# Nanobody mutations at the interface with HupF

The target is the hydrogenase assembly protein HupF.

Target sequence: MCLGIPGRIVEIVDDSFDIAKVEVSGVKRNVSITLVRAEGIAPGDWVLVHVGFAMSKINEQEAMETQKALKLMGDPYTDELAMFHKSQIE

Starting nanobody, numbered sequentially along the chain rather than by an antibody scheme: EVQLVESGGGLVQPGRSLTLSCAASGFTSDNYQMGWYRQAPGKQRELVAAIVFDRTKYADSVKGRFTISRDNAKNSIYLQMNSLRPEDTALYYCVRIDFDDPKELIVWGQGTQVTVSS

Co-folded model of the target and the binder:
């Protein structure tokens, strides 16, 4: 049910509250990594993001394949990008 | 303005139970994470339990002993702490993270003290 958009971890912004900066298509936003922190999250890692929350850790191949599939779907991709852009910058 | 008020802490013997409550006010968003963090003297603050949508996450040290729950009608979350141990002694904070609120991304309360003494 949850449709995530691939994003790349840029940096850990707040280690105490599990906040990381994530980049999607050149746009960077703060994202909660609470659900995936135990899997080892570092700059350069990929995650699926839904409404400001990292839902799962994925590898680069999975990220590229997911991006291609989402772009072919149209509206679901546009919706996830809009939700990501709504997130607070910083 | 979002405010979080914790309650339910206290002094208990090992093996006993406590229920922590966190009442929240001022929320207007449906897209948020809530959870419990704790900090013991001389230690770093650590996640105890969190609710993200319908998913829960627990620290390994409390799995099977603690249960987080939510009552949306009361805008509250709870932490049921069973089989308490001395190492659970800490100040417990309720924390809310809301990515739809540009003014208050992270909100936490003053904390409630839990002391487990043999």
């Amino acid at each position: 049910m949850c449709l995530g958009i691939p994003g790349r971890i840029v940096e850990i912004v707040d280690d105490s509250f599990d906040i990381a900066k994530v980049e999607v298509s050149g746009v960077k936003r703060n994202v909660s990594i609470t659900l995936v922190r135990a899997e080892g999250i570092a700059p350069g890692d990929w995650v699926l993001v839904h409404v400001g929350f990292a839902m799962s850790k994925i590898n680069e191949q999975e990220a590229m394949e997911t991006q291609k599939a989402l772009k072919l779907m149209g509206d679901p991709y546009t919706d996830e990008l809009a939700m990501f852009h709504k997130s607070q910058i910083e | 303005e979002v405010q979080l008020v914790e309650s339910g802490g206290g002094l208990v013997q090992p093996g006993r139970s406590l229920t922590l409550s966190c009442a929240a006010s001022g929320f207007t968003s449906d897209n948020y994470q809530m959870g419990w963090y704790r900090q013991a003297p001389g230690k770093q603050r650590e996640l105890v339990a969190a609710i993200v949508f319908d998913r829960t996450k627990y620290a390994d040290s409390v799995k099977g002993r603690f249960t987080i729950s939510r009552d949306n009608a009361k805008n509250s979350i709870y932490l049921q702490m069973n089989s308490l141990r001395p190492e659970d002694t800490a100040l417990y904070y309720c924390v809310r993270i809301d990515f739809d609120d540009p003014k208050e991304l992270i909100v936490w309360g003053q904390g409630t003290q839990v002391t487990v003494s043999s």

All structures and effects on binding described here are computed predictions, not laboratory measurements.

## Trial 1: Asp101→Ala

Asp101, in the binder's CDR3, only grazes target Gln88. With alanine in its place, predicted affinity rises, and the variant becomes the working design. Ala101 makes no lasting contact, while binder Phe53 and Phe99 lose touch with target Val51 and Asn30, respectively. The contacts do not explain the gain.

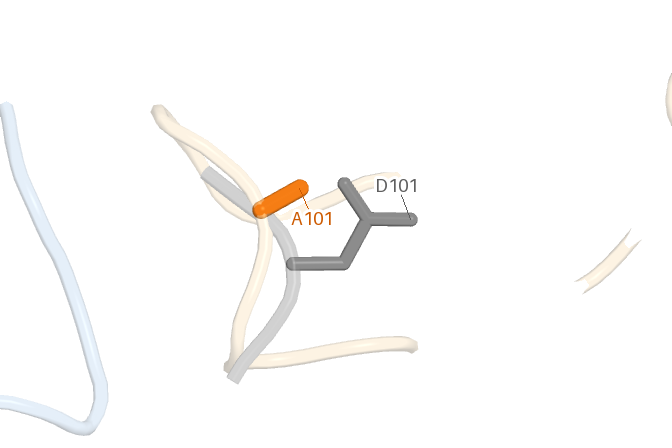
Asp101→Ala, with the old side chain gray and the new one orange; target residues, blue in other close-ups, are too distant to appear. Here and below, any dashes link polar atoms that lie close in one sampled model; only those that persist from model to model count as bonds in the text.

## Trial 2: Ile106→Leu

Ile106 of CDR3, which rests against target Phe17, is exchanged for its isomer leucine. The variant scores far below the working design and is dropped. It cannot be placed reliably on the target, so its contacts are unknown. Since both residues are similarly hydrophobic, side-chain shape probably matters here.

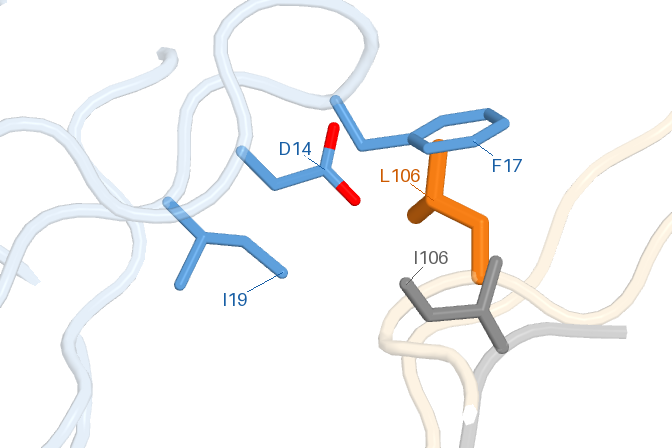
Ile106→Leu, shown with target Asp14, Phe17 and Ile19.

## Trial 3: Gln33→His

Gln33 of CDR1 hydrogen-bonds to target Ser32 and Thr34 and lies against target Phe53. Histidine here gives a poorer predicted binder, so glutamine stays. The modelled complex is uncertain, but a rigid ring may be unable to position its polar atoms as the flexible amide does.

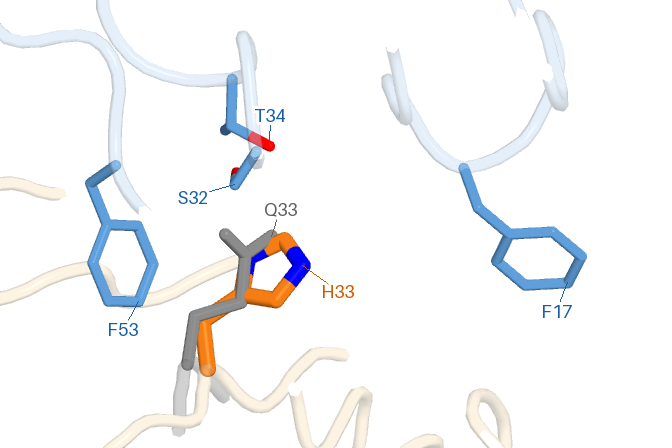
Gln33→His, with target Phe17, Ser32, Thr34 and Phe53.

## Trial 4: Val52→Ile and Ile97→Asp

Val52 of CDR2 contacts target Leu35 and Phe53, and Ile97 of CDR3 contacts target Ile19. Predicted affinity falls sharply when both are mutated, and neither change is kept. No dependable binding geometry emerges. A carboxylate beside a hydrophobic surface could be costly, as could extra bulk at position 52, but the trial does not separate them.

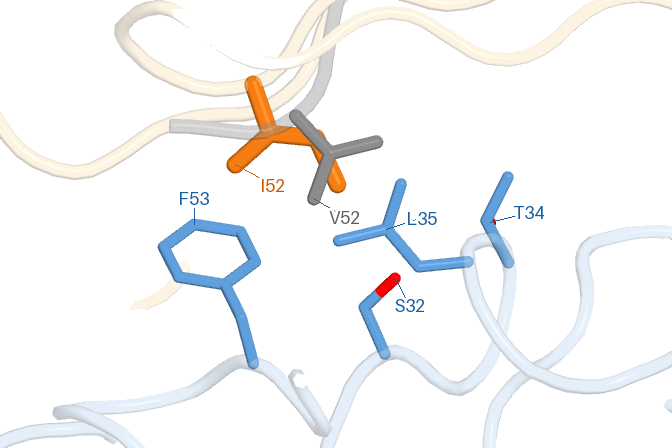
Val52→Ile, with target Ser32, Thr34, Leu35 and Phe53.

## Trial 5: Gln33→Ala

Alanine removes the amide through which binder Gln33 bonds to target Ser32 and Thr34. The result is a much poorer predicted binder and is set aside. Its placement on the target is unresolved. Alanine's side chain can neither form those hydrogen bonds nor fill the same space, which plausibly accounts for the loss.

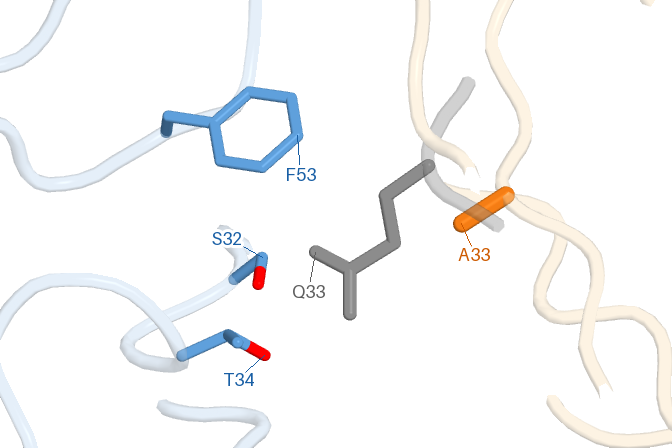
Gln33→Ala, beside target Ser32, Thr34 and Phe53.

## Trial 6: Phe53→Leu and Pro102→Gly

The binder's Phe53, in CDR2, lies against target His50, Phe53 and Met55, while Pro102 of CDR3 just brushes target Gln88 and Glu90. The double mutant scores above the working design and replaces it.

Leu53 retains target Phe53 and Met55 but gives up His50, and Gly102 has no stable partner. Elsewhere, binder Lys57 reaches target Thr34, Phe99 regains target Asn30, and Ala101 forms a backbone hydrogen bond with target Lys86. Glycine may let CDR3 settle more favorably, although this trial alone cannot assign credit to either mutation.

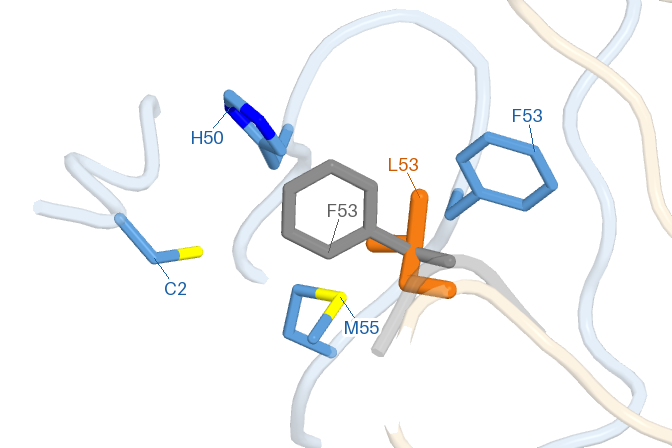
Binder Phe53→Leu, with target Cys2, His50, Phe53 and Met55.

## Trial 7: Tyr32→Pro

Tyr32 of CDR1 makes only marginal contact with target Phe53. Predicted affinity falls with proline, and tyrosine is retained. Pro32 is equally peripheral, but other contacts shift. Binder Gln33, Leu53 and Phe99 gain packing, while Asn31 leaves target Val51, Lys57 leaves target Thr34, and Phe99 loses a backbone hydrogen bond with target Gln88. Proline's constrained backbone may distort CDR1.

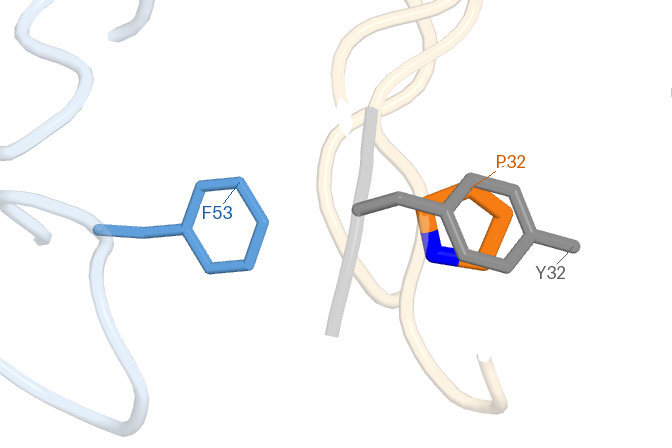
Tyr32→Pro, next to target Phe53.

## Trial 8: Arg55→Glu

Arg55 of CDR2 lies along target Leu35 and Met55 and hydrogen-bonds to the latter's backbone. Reversing its charge leaves predicted affinity essentially unchanged, and the working design keeps arginine. Glu55 touches only target Leu35, which binder Lys57 now also contacts. Neither the positive charge nor the hydrogen bond appears essential.

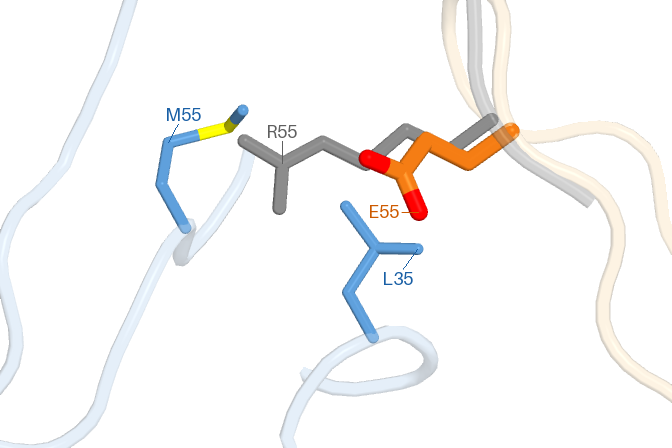
Arg55→Glu, with target Leu35 and Met55.

## Trial 9: Phe99→His and Ile106→Gln

Phe99 of CDR3 nestles among target Asn30, Val31, Ser32, Gly52 and Phe53, and its backbone bonds to that of target Gln88. Binder Ile106 contacts target Phe17 and Ile19. With both made more polar, the variant scores far below the working design and is discarded. No trustworthy arrangement of the complex is obtained. Lost hydrophobic packing at either or both sites is a likely cause.

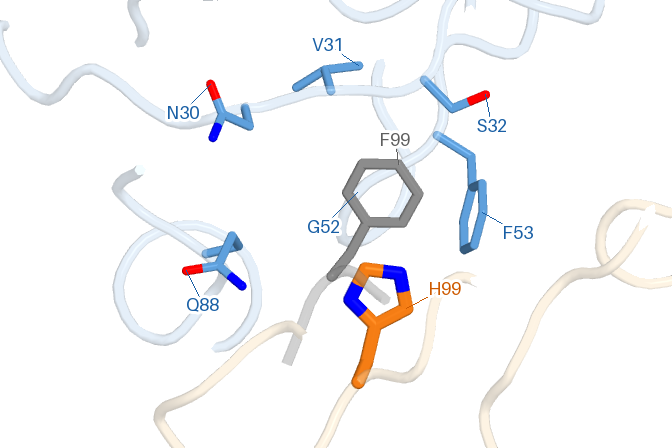
Phe99→His, with target Asn30, Val31, Ser32, Gly52, Phe53 and Gln88.

## Trial 10: Gln33→Thr and Ala101→Leu

Binder Gln33 hydrogen-bonds to target Ser32 and Thr34, and Ala101 pairs its backbone with that of target Lys86. Mutating both yields a far poorer predicted binder, which is not carried forward. Its contacts cannot be assigned with confidence. Threonine may be too short to replace glutamine, in line with the histidine and alanine losses, but Leu101 could also contribute.

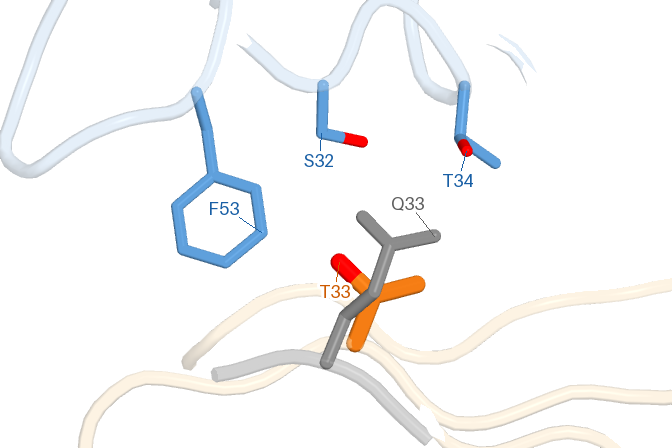
Gln33→Thr, near target Ser32, Thr34 and Phe53.

## Trial 11: Leu53→Trp

Binder Leu53, which touches target Phe53 and Met55, is enlarged to tryptophan. The variant scores below the working design, so leucine remains. Trp53 adds target His50 and Val51, and binder Gln33 gains packing with target Thr34. However, binder Val52 loses that threonine, and the backbone hydrogen bonds from Ala101 and Lys103 to target Lys86 and Gln88 disappear. The large ring may win local contact at the expense of fit elsewhere.

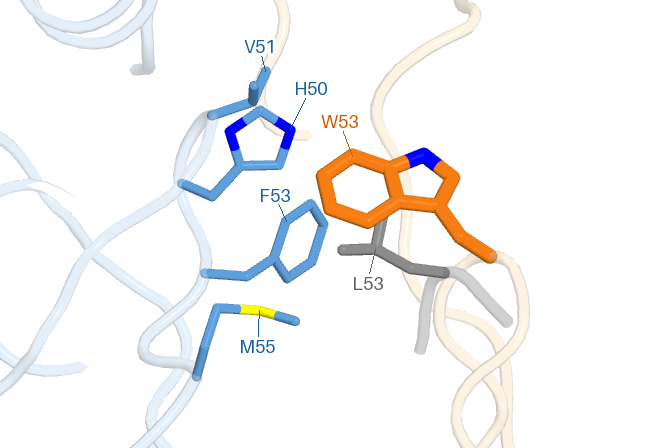
Leu53→Trp, with target His50, Val51, Phe53 and Met55.

## Trial 12: Leu105→Ile

Leu105 of CDR3 sits against target Ile19 and Gln88. Isoleucine makes a better predicted binder, which becomes the working design.

Ile105 itself has no persistent target contact. Binder Gln33 now presses against target Thr34 and Phe53, and Leu53 reaches target Val51. Meanwhile, binder Lys57, Lys103 and Ile106 lose target Thr34, Gln88 and Ile19, respectively. The benefit seems indirect, perhaps because a β-branched residue favors a different loop conformation.

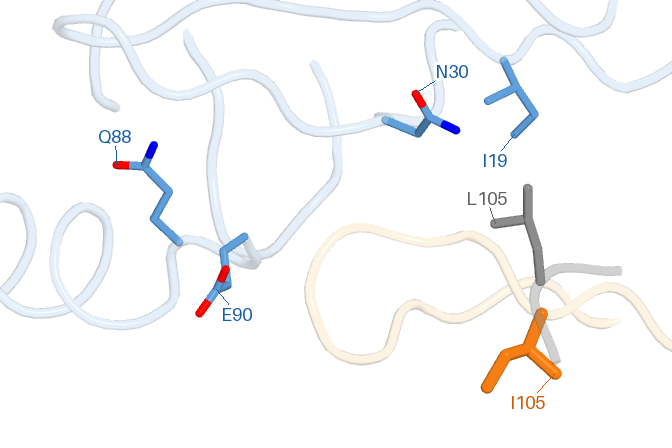
Leu105→Ile, with target Ile19, Asn30, Gln88 and Glu90.

## Trial 13: Gly102→Pro

In the working design, Gly102 now shares a backbone hydrogen bond with target Asn30. When the original proline returns, predicted affinity falls, and glycine is kept. Pro102 merely skims target Gln88, while binder Ile97 parts from target Phe17 and Glu104 from target Ile19. Proline lacks an amide hydrogen and stiffens the backbone, either of which could prevent the bond. This suggests that glycine contributes to the gain in trial 6.

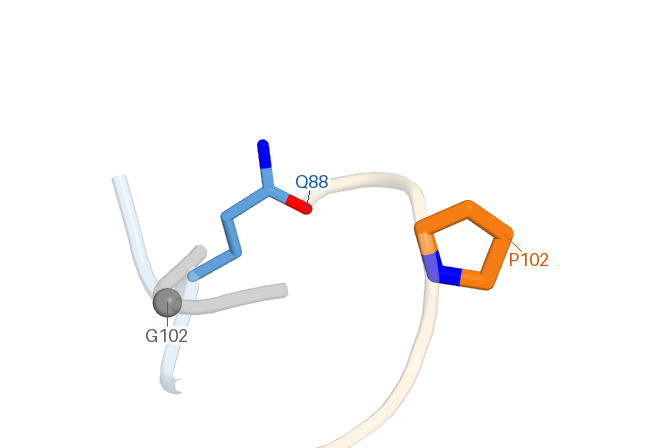
Gly102→Pro, shown with target Gln88.

## Trial 14: Phe99→Val and Ile106→Arg

Binder Phe99 covers target Asn30 to Ser32, Gly52 and Phe53, and Ile106 meets target Phe17. The double mutant scores below the working design and is not adopted.

Val99 instead contacts target Val51, Phe53 and Ile89. Arg106 trades target Phe17 for a salt bridge with Asp14 and a hydrogen bond to the Glu90 backbone. Among other shifts, binder Tyr37 gains a hydrogen bond to target Asp18, while Gly102 loses its bond to target Asn30. The new polar contacts apparently do not repay what is lost, though the share of each mutation is unknown.

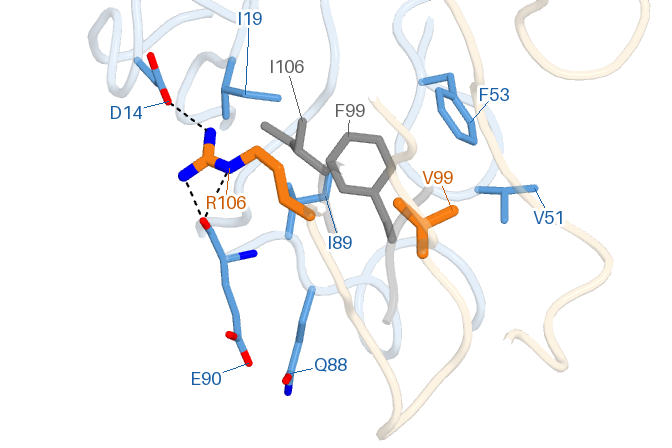
Phe99→Val and Ile106→Arg, with target residues including Asp14, Val51, Phe53, Ile89 and Glu90.

## Trial 15: Tyr32→Ser

Binder Tyr32, still at the fringe of target Phe53, is reduced to serine. The variant scores about level with the working design, which stays as it is. Ser32 remains marginal; binder Asn31 gains target Ser87 and Ile89, Phe99 gains target Ile19, and Leu53 loses target Val51. The ring seems dispensable, supporting a backbone explanation for the proline result in trial 7.

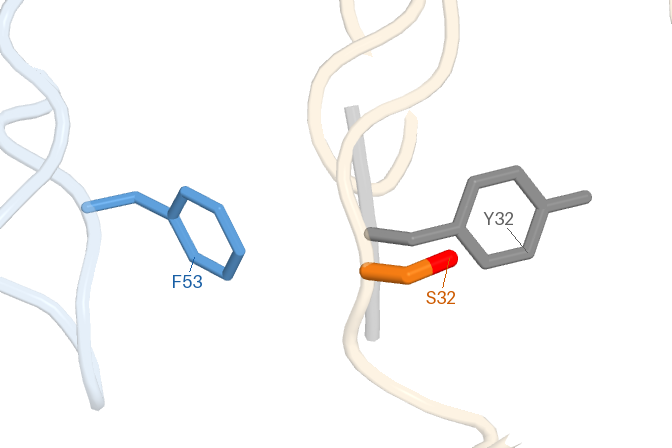
Tyr32→Ser, beside target Phe53.

## Trial 16: Gly102→Tyr and Glu104→Asp

Both CDR3 residues hydrogen-bond to target Asn30, Gly102 through its backbone, and Glu104 also leans on target Ile19. Together the mutations give a poorer predicted binder, and both are dropped. Tyr102 only grazes target Gln88, Asp104 finds no consistent partner, and binder Ile97 loses target Phe17. Reduced flexibility at position 102, shorter reach at position 104, or both may be responsible.

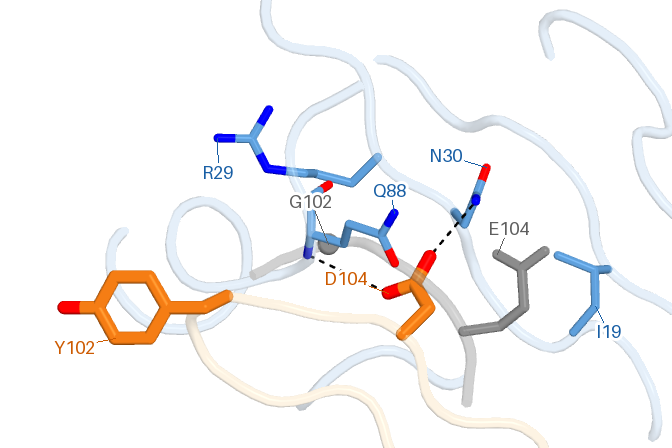
Gly102→Tyr and Glu104→Asp, with target Ile19, Arg29, Asn30 and Gln88.

## Trial 17: Phe99→Lys

Lysine replaces the binder ring that spans target Asn30, Val31, Ser32, Gly52 and Phe53. Predicted affinity falls steeply, and phenylalanine stays. Lys99 touches target Gly52, Phe53 and Ser87 and hydrogen-bonds to the backbones of target Asn30 and Ser87. Binder Arg45 and Gly102 lose their bonds to target Ser16 and Asn30. A slender charged chain probably covers this surface poorly and is costly to remove from water.

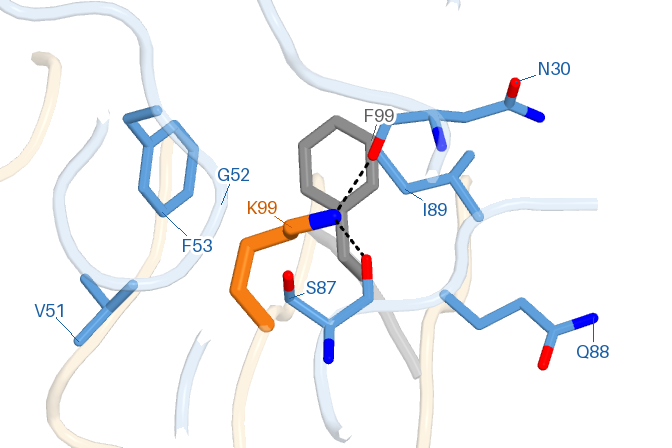
Phe99→Lys, with target residues including Asn30, Gly52, Phe53 and Ser87.

## Trial 18: Ile106→Leu

The mutation from trial 2 recurs in the current working design, where Ile106 still contacts target Phe17. The variant scores below the working design and is rejected. Leu106 keeps that contact, but binder Ile97 loses target Phe17, Gly102 loses target Asn30, and Glu104 loses target Ile19. Isoleucine's branching may help hold the surrounding loop against the target.

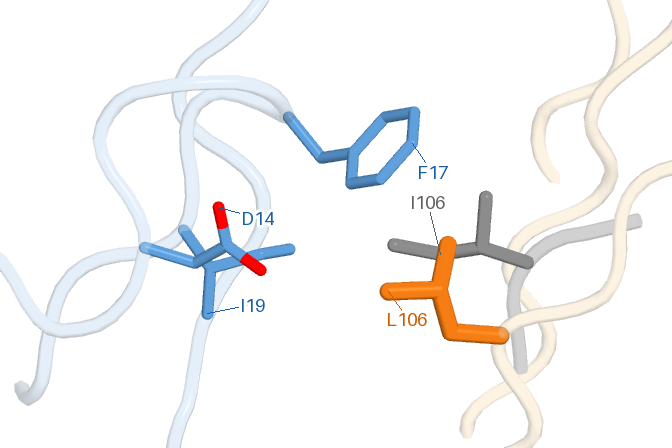
Ile106→Leu, beside target Asp14, Phe17 and Ile19.

## Trial 19: Glu104→Asn

Binder Glu104 rests on target Ile19 and hydrogen-bonds to target Asn30. The shorter, neutral asparagine produces a much poorer predicted binder and is not kept. Asn104 holds no stable contact, binder Ile97 separates from target Phe17, and Gly102 loses its bond to target Asn30. Aspartate also fails to engage despite retaining the charge, so glutamate's length probably matters.

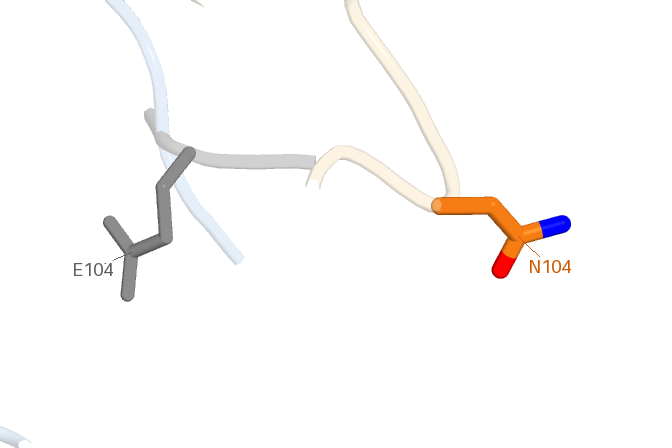
Glu104→Asn, with no target residue drawn.

## The final design

The best design is the one from trial 12, which carries Phe53→Leu, Asp101→Ala, Pro102→Gly and Leu105→Ile. It scores far above the starting nanobody, and its interface is predicted with confidence.

Final sequence: EVQLVESGGGLVQPGRSLTLSCAASGFTSDNYQMGWYRQAPGKQRELVAAIVLDRTKYADSVKGRFTISRDNAKNSIYLQMNSLRPEDTALYYCVRIDFDAGKEIIVWGQGTQVTVSS

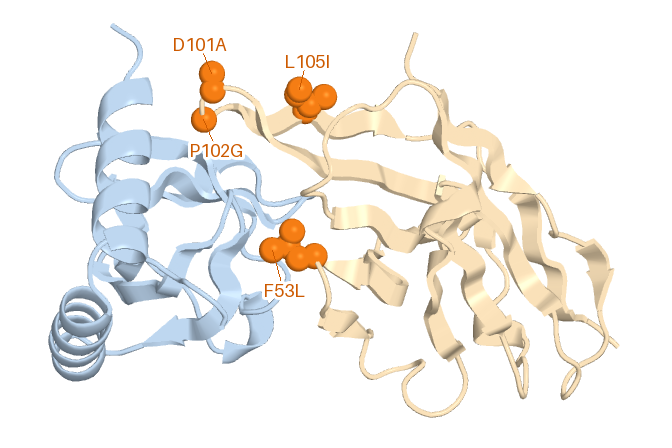
The final complex, with the target pale blue, the binder pale orange and the side chains that differ from the start as orange spheres.

## What the predictions favor against HupF

The predictions favor hydrophobic cover for two areas of the target. Target Phe17 is surrounded by binder Val95, Ile97 and Ile106, together with framework Tyr37, Arg45 and Trp108, and isoleucine is preferred to leucine at position 106. The area around target Phe53 is covered by binder Val52, Leu53 and Phe99. Phenylalanine is the best residue tried at position 99, whereas position 53 does better with leucine than with bulky tryptophan.

The favored polar contacts appear to depend on reach and flexibility. Binder Gln33 bonds to target Ser32 and Thr34, while Glu104 and the Gly102 backbone engage target Asn30. Binder Ala101 and Ile105 help without lasting contacts of their own, and there is room for serine at position 32 or glutamate at position 55.

The predictions disfavor replacing binder Gln33, shortening Glu104, and placing proline at position 32 or 102. Every variant with a polar or charged residue at position 97, 99 or 106 also scores lower, although only Phe99→Lys is tested alone. Added hydrogen bonds or a salt bridge do not rescue predicted affinity in the variants that give up this hydrophobic packing.